Researcher: A valine near the N terminus of our target, a Trm112 family protein from Sulfuracidifex metallicus, meets two helices of the starting design, a 63-residue minibinder.

The target sequence is: MKYRLMDVLACPICKNFPLTMLVFNEKEVERKNADIKKPVCEIFCSFKKDFIRKLDSTPCEECESKEIIEGILICDKCNRWYPIIDEIPRMLPDGLRKKEDDIKFLKAHENEIEDRVKKNGLPFNLSEV

The starting binder is: DSRLEEIIRRVKKRFRGRKFSQEFYLELVRIVKKEYGITDPAELTRIVTEFMIAFKRGRFKIV

In silico complex, binder last:
Amino acid sequence: MKYRLMDVLACPICKNFPLTMLVFNEKEVERKNADIKKPVCEIFCSFKKDFIRKLDSTPCEECESKEIIEGILICDKCNRWYPIIDEIPRMLPDGLRKKEDDIKFLKAHENEIEDRVKKNGLPFNLSEV
Amino acid sequence: DSRLEEIIRRVKKRFRGRKFSQEFYLELVRIVKKEYGITDPAELTRIVTEFMIAFKRGRFKIV
Repeated sequence: MKYRLMDVLACPICKNFPLTMLVFNEKEVERKNADIKKPVCEIFCSFKKDFIRKLDSTPCEECESKEIIEGILICDKCNRWYPIIDEIPRMLPDGLRKKEDDIKFLKAHENEIEDRVKKNGLPFNLSEV
Repeated sequence: DSRLEEIIRRVKKRFRGRKFSQEFYLELVRIVKKEYGITDPAELTRIVTEFMIAFKRGRFKIV
């Protein structure tokens, strides 16, 4: 997943934007375009964790050299969370989430995930296991 | 919104059989912004979510 995808992702349930991202695993990649027109993002720079309008400059060359392999997206409004698995954000509604898979994901990363998500996250969390 | 639902149907038809990837997400967003003028992140995410649902139901391809 590229960081710039965060510029277009809102909570699919409550529509809150931007989402909070925690990166668990990322890799360095060769940039496809040596001449990046900055800012690449229009609204929110997830690499700097601030709105584009508030930033003097954006490190888009460094940002575009990275690929997120694993992480978590968090809605600060409703406490829903969405895993990034195999470089793909899994932006699914509650009815298409599988409890067993979600619990396994949270347990695998529980030392990196804040209590708000681990204990009170939706649709599934670790307080009920 | 019937307008957004019609856009989703047209874009699904255009990308039928495509494998789901990050590159596809970026291409989808570019097309939706350029061809349909949709820039609101909530609307863009609804479109992306429809493709994730189609991917999960289509067993590795967009249906």

Modeller: Every structure and binding outcome here is computed rather than measured. Each binder mutant is compared with the reference, the best design so far, and its mutations carry forward only if it scores above that design.

Researcher: What happens with Q22S, Y25R and T49N?

Modeller: The mutant scores below the reference. On helix 2, S22 keeps a hydrogen bond to target E67 but loses those to the backbone of target M1 and K2. R25 still touches target L5, and N49, on helix 3, still bonds to the target's M91 backbone. A charge beside leucine may be costly, but no mutation is isolated.

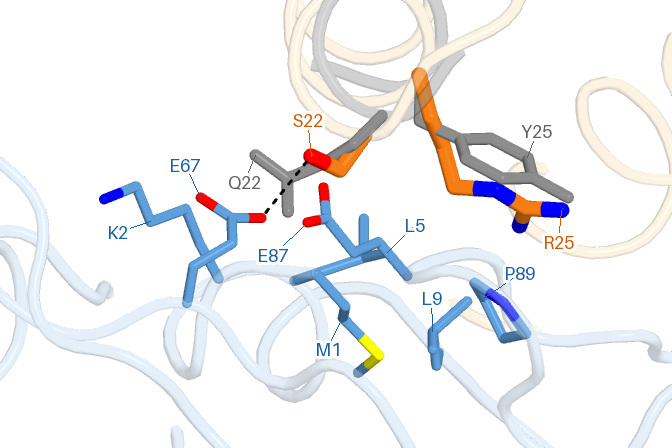
Q22S and Y25R, old side chains gray and new ones orange, near target M1, K2, L5 and E67 in blue. Here and below, any dashes link polar atoms that lie close in one sampled model; the discussion ignores those that don't recur across predictions.

Researcher: And Y25W?

Modeller: It scores above the reference and replaces it. Tryptophan rests on target L5 as tyrosine did, while binder V48 and F55 gain contacts with target L9 and R90, respectively. The larger ring may seat the binder better on this hydrophobic patch.

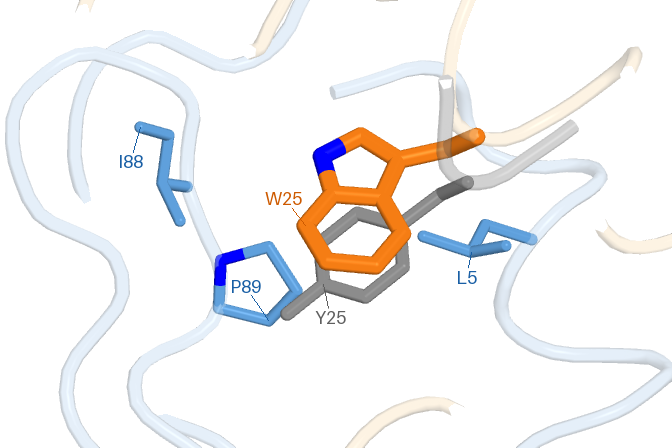
Y25W beside target L5, I88 and P89.

Researcher: How does M52Y fare?

Modeller: Below the reference. On helix 3, methionine lies against target I88, M91 and L92. Tyrosine keeps the last of these and hydrogen-bonds to target R90, but gives up the other two. A flexible chain probably fits here better than a rigid ring.

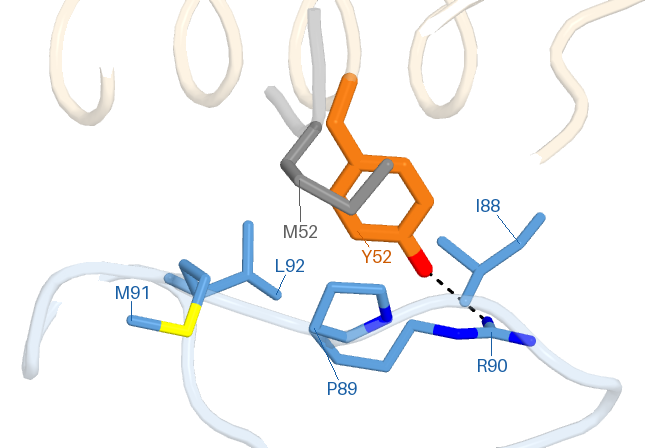
M52Y beside target I88, R90, M91 and L92.

Researcher: Q22R with I53L?

Modeller: That pair scores far below the reference. R22 trades the bond to target E67 for a place near the like-charged target K2. L53, on helix 3, loses isoleucine's hold on target P93 and L96, and the binder shifts. Repulsion, lost packing or both could be responsible.

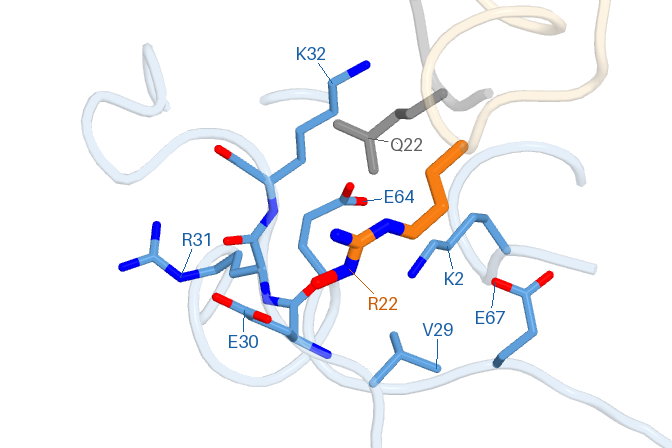
Q22R near target K2 and E67, with the old binder laid onto the new pose.

Researcher: What about Q22E and T45V?

Modeller: They also score far below it. No reliable bound arrangement emerges, so the new contacts are unknown. Glutamate might repel target E67, and valine lacks the hydroxyl with which T45, on helix 3, can bond to the backbone of target V8 and A10.

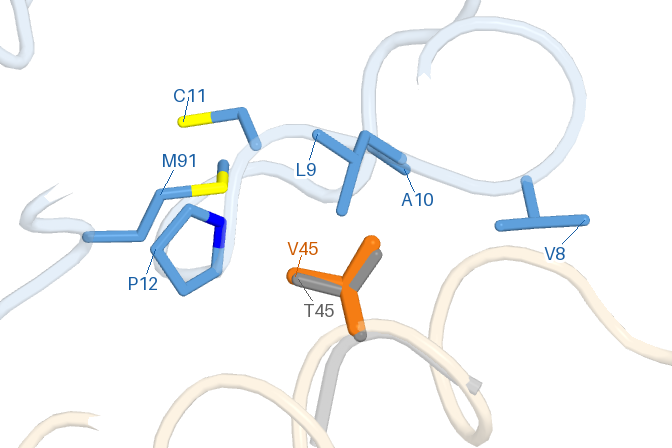
T45V with target V8, A10 and P12.

Researcher: K13R together with Q22S?

Modeller: This mutant scores above the reference, so both mutations stay. Serine keeps the hydrogen bond to target E67 without glutamine's packing against it. Position 13, on helix 1, has no stable target contact either way. A small polar residue may suit position 22, though the credit cannot be divided.

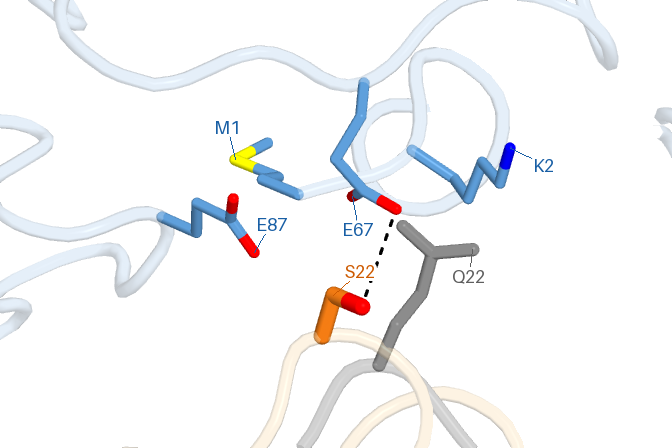
Q22S near target M1, K2, E67 and E87.

Researcher: E23Q and A42M?

Modeller: They score below the reference. Q23, on helix 2, only grazes target K32, where glutamate made a salt bridge. M42, on helix 3, touches target K15 as alanine did. The lost charge pair seems the likelier cost.

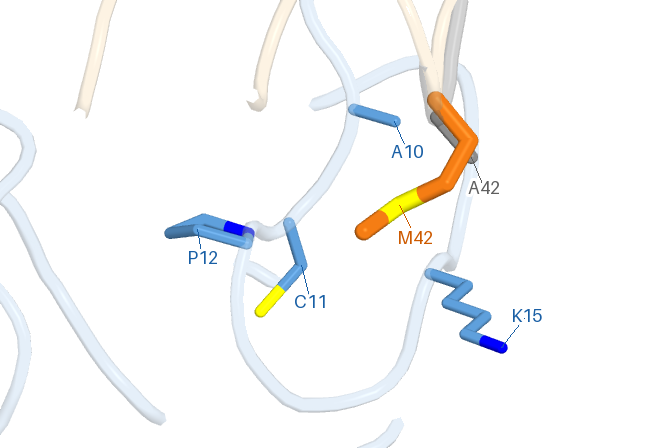
A42M beside target P12 and K15.

Researcher: What does F20Y do?

Modeller: It puts the design below the reference. This loop residue stays against target I88 and adds a hydrogen bond to the target's E87 backbone. However, binder F55 loses target R90 and binder I62 loses target I88, which may outweigh the new bond.

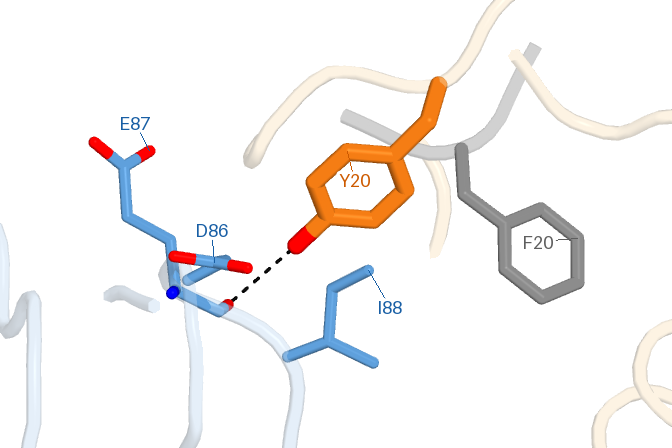
F20Y beside target D86, E87 and I88.

Researcher: T39R with R59E?

Modeller: The pair scores above the reference and is carried forward. Both are loop positions that lacked stable target contacts. E59 still does, but R39 forms a salt bridge with target E42, already the partner of binder K33. That added attraction plausibly helps.

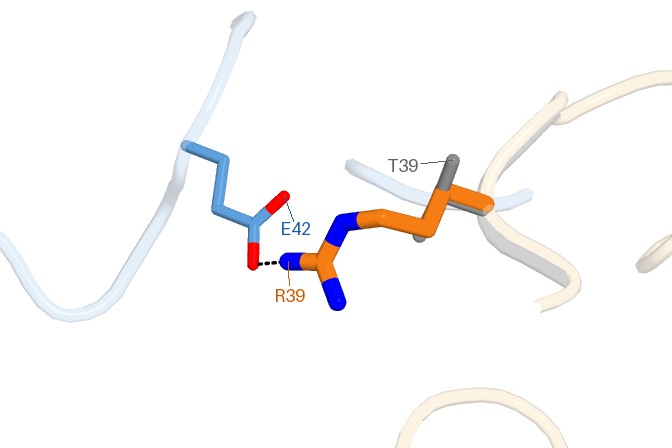
T39R beside target E42.

Researcher: How about K33V and M52E?

Modeller: This mutant lands far below the reference. V33, on helix 2, loses the salt bridge to target E42. E52 bonds to the target's M91 backbone but abandons target I88 and L92. Removing a charge pair and putting a carboxylate on a greasy surface could both hurt.

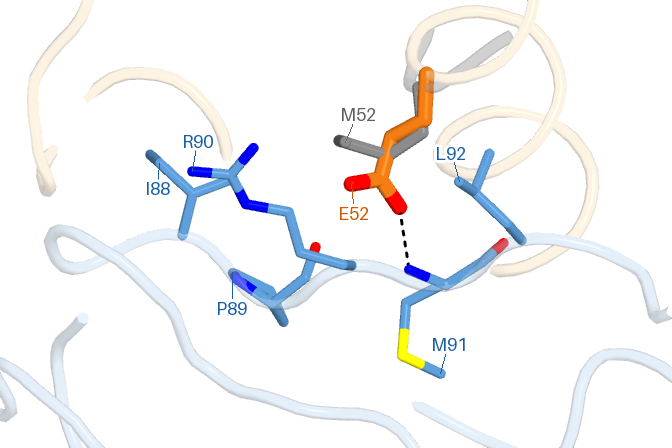
M52E among target I88, R90, M91 and L92.

Researcher: S22N and L44M?

Modeller: They score below the reference. Asparagine keeps serine's bonds to target M1 and E67 and adds one to target E87. M44, on helix 3, touches target V8 as leucine did, while binder V48 loses target M91. Extra hydrogen bonds may not repay the cost of taking polar groups out of water.

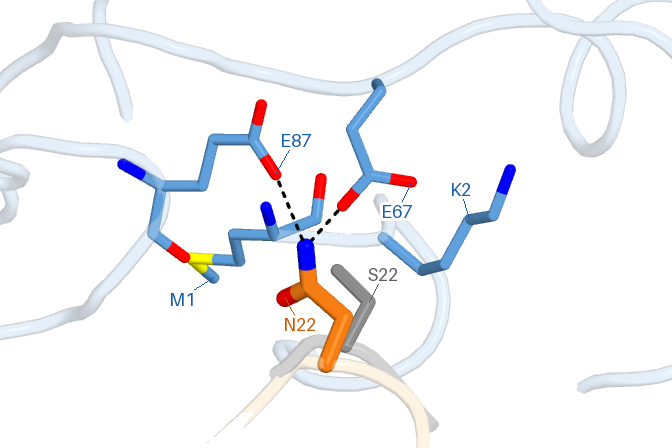
S22N near target M1, E67 and E87.

Researcher: What comes of V48G and K56E?

Modeller: They score above the reference, and both helix 3 mutations are kept. E56 still touches target L92 but removes a positive charge near target K98, which probably helps. Glycine gives up valine's contacts with target L9 and M91, while binder W25 now reaches that leucine. Binder S22 also switches its bond from target E67 to the target's E87 backbone.

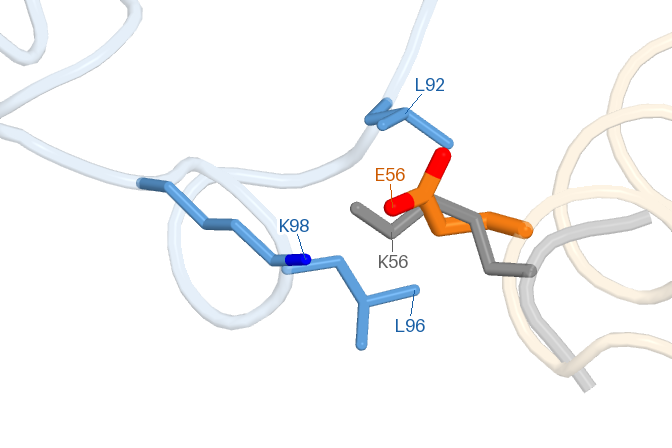
K56E near target L92, L96 and K98.

Researcher: E5R, V29A and T49I?

Modeller: Together they score below the reference. I49 presses on target P12 and M91, which threonine only brushed, but binder E56 loses target L92. A29, on helix 2, keeps valine's contact with target V8, and position 5, on helix 1, has no lasting contact. No clear cause stands out.

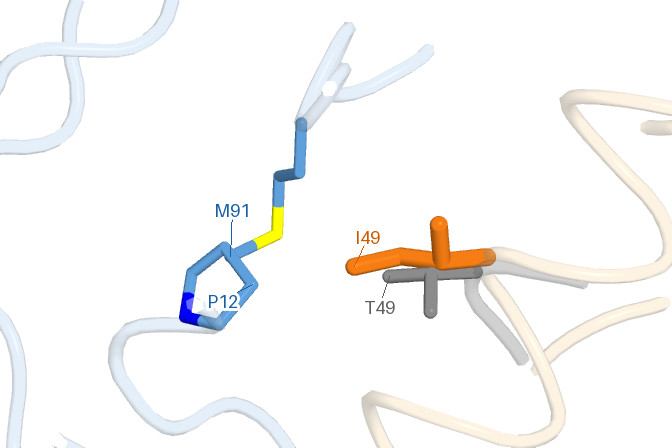
T49I beside target P12 and M91.

Researcher: And E5R with Y36F?

Modeller: That scores far below the reference. Neither position 5 nor position 36, on helix 2, holds a target contact before or after, so the contacts do not explain it.

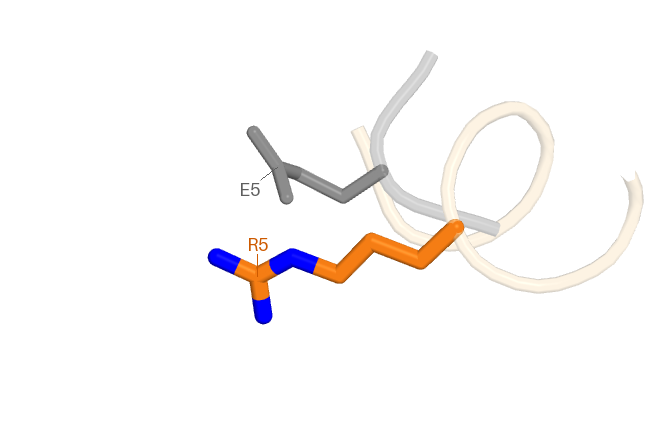
E5R, with the old binder laid onto the new pose and no target residue close enough to draw.

Researcher: L26R and T45P?

Modeller: The mutant falls far below the reference. On helix 2, R26 loses leucine's packing against target K2, R4 and L5. P45 touches target V8, L9 and A10 but cannot donate threonine's hydrogen bonds, and proline may also strain the helix.

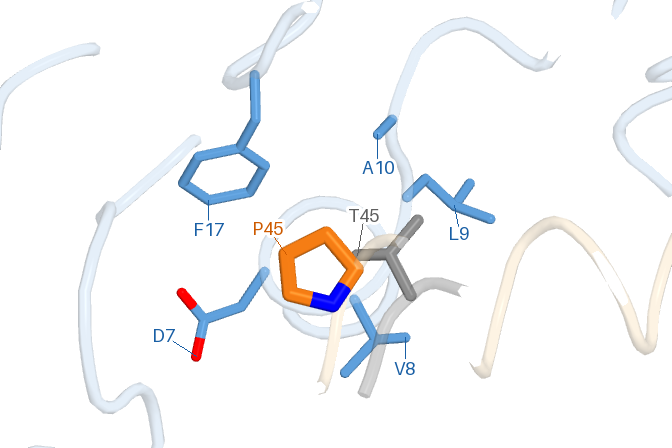
T45P near target V8, L9 and A10, with the old binder laid onto the new pose.

Researcher: What about S21A with L26F?

Modeller: It too scores far below the reference. Loop position 21 still only skims target I88, and phenylalanine meets the same target residues as leucine. Binder S22 loses its bond to the target's E87 backbone. The ring may be too bulky, but the contacts hardly explain so large a drop.

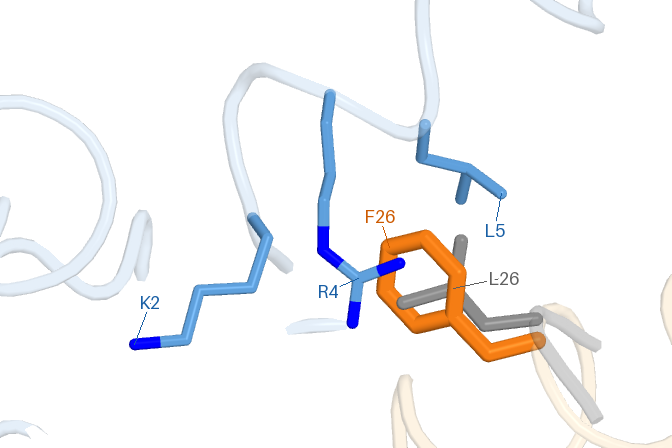
L26F beside target K2, R4 and L5.

Researcher: L26R and M52K?

Modeller: Far below the reference. R26 loses target L5 and sits near target R4, while K52 loses target M91 and L92 and sits near target R90. Each swaps hydrophobic packing for a likely repulsion between positive charges.

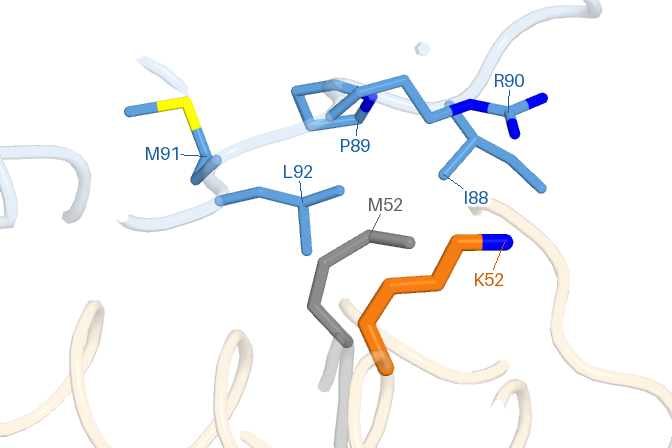
M52K near target R90, M91 and L92.

Researcher: How do K12R, K19P and V29A fare?

Modeller: They score above the reference, and all three carry forward. Alanine touches target V8 as valine did. Position 12, on helix 1, and loop position 19 make no stable target contact before or after. Proline might stiffen the loop, but the contacts leave the gain unexplained.

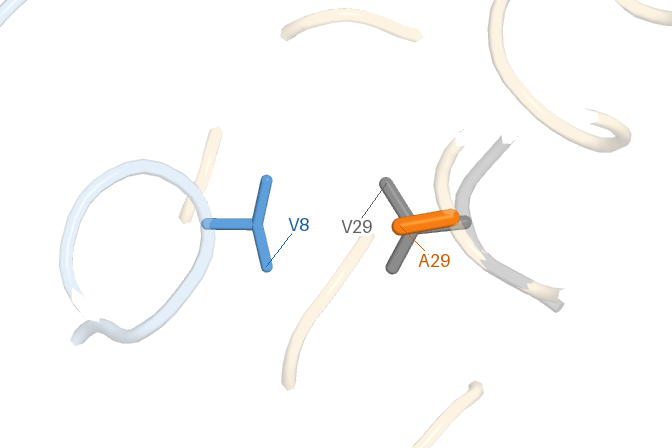
V29A beside target V8.

Researcher: W25L, P41D and T45V?

Modeller: This mutant scores far below the reference. Tryptophan spans target L5, L9, P89 and M91, whereas leucine reaches only the first. D41, on helix 3, loses proline's contacts with target V8, F17 and I43, and V45 loses the bonds to the target backbone. The binder shifts, probably because several anchors go at once.

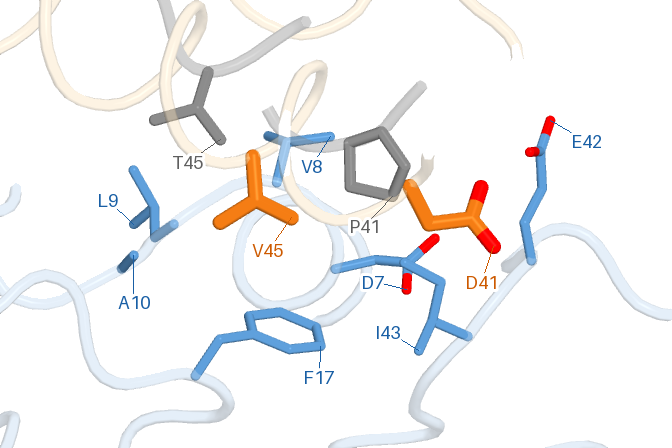
T45V and P41D near target V8, A10, F17 and I43, with the old binder laid onto the new pose.

Researcher: Which design is best overall?

Modeller: The one carrying K12R, K13R, K19P, Q22S, Y25W, V29A, T39R, V48G, K56E and R59E. It scores far above the start, and its interface is predicted with confidence.

Its sequence is: DSRLEEIIRRVRRRFRGRPFSSEFWLELARIVKKEYGIRDPAELTRIGTEFMIAFERGEFKIV

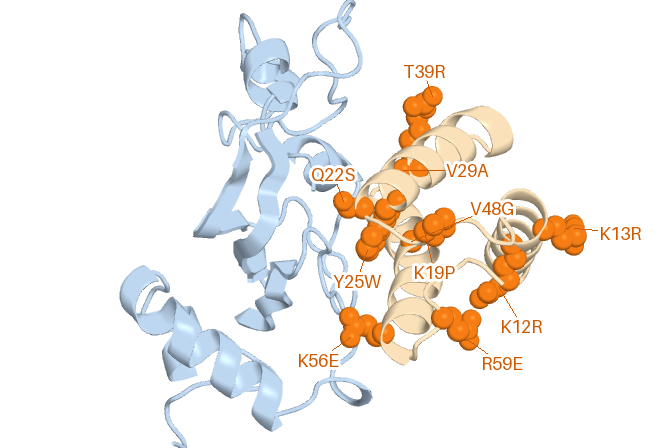
The final complex, with the target pale blue, the binder pale orange and side chains that differ from the start as orange spheres.

Researcher: So what does this target want from a binder?

Modeller: The predictions favor a hydrophobic centre. Binder W25 covers target L5, L9, P89 and M91, and binder L26 lies along target K2, R4 and L5. On helix 3, P41 meets target V8, F17 and I43, flexible M52 meets target I88, R90 and L92, and I53 meets target P93 and L96. Of these, only positions 25 and 52 have support from single mutations.

They also favor small hydroxyl side chains that reach the target backbone: T45 for target V8 and A10, and S22 for target E87. Around the edge they favor opposite charges, with binder E23 facing target K32, binder K33 and R39 facing target E42, and binder E56 facing target R90.

Judging mostly from combined mutations, they disfavor a charge at binder positions 22, 25, 26, 41 or 52, an aromatic ring at 26 or 52, and loss of the hydroxyl at 45. An added hydrogen bond that comes with lost hydrophobic packing is generally a poor trade for predicted binding.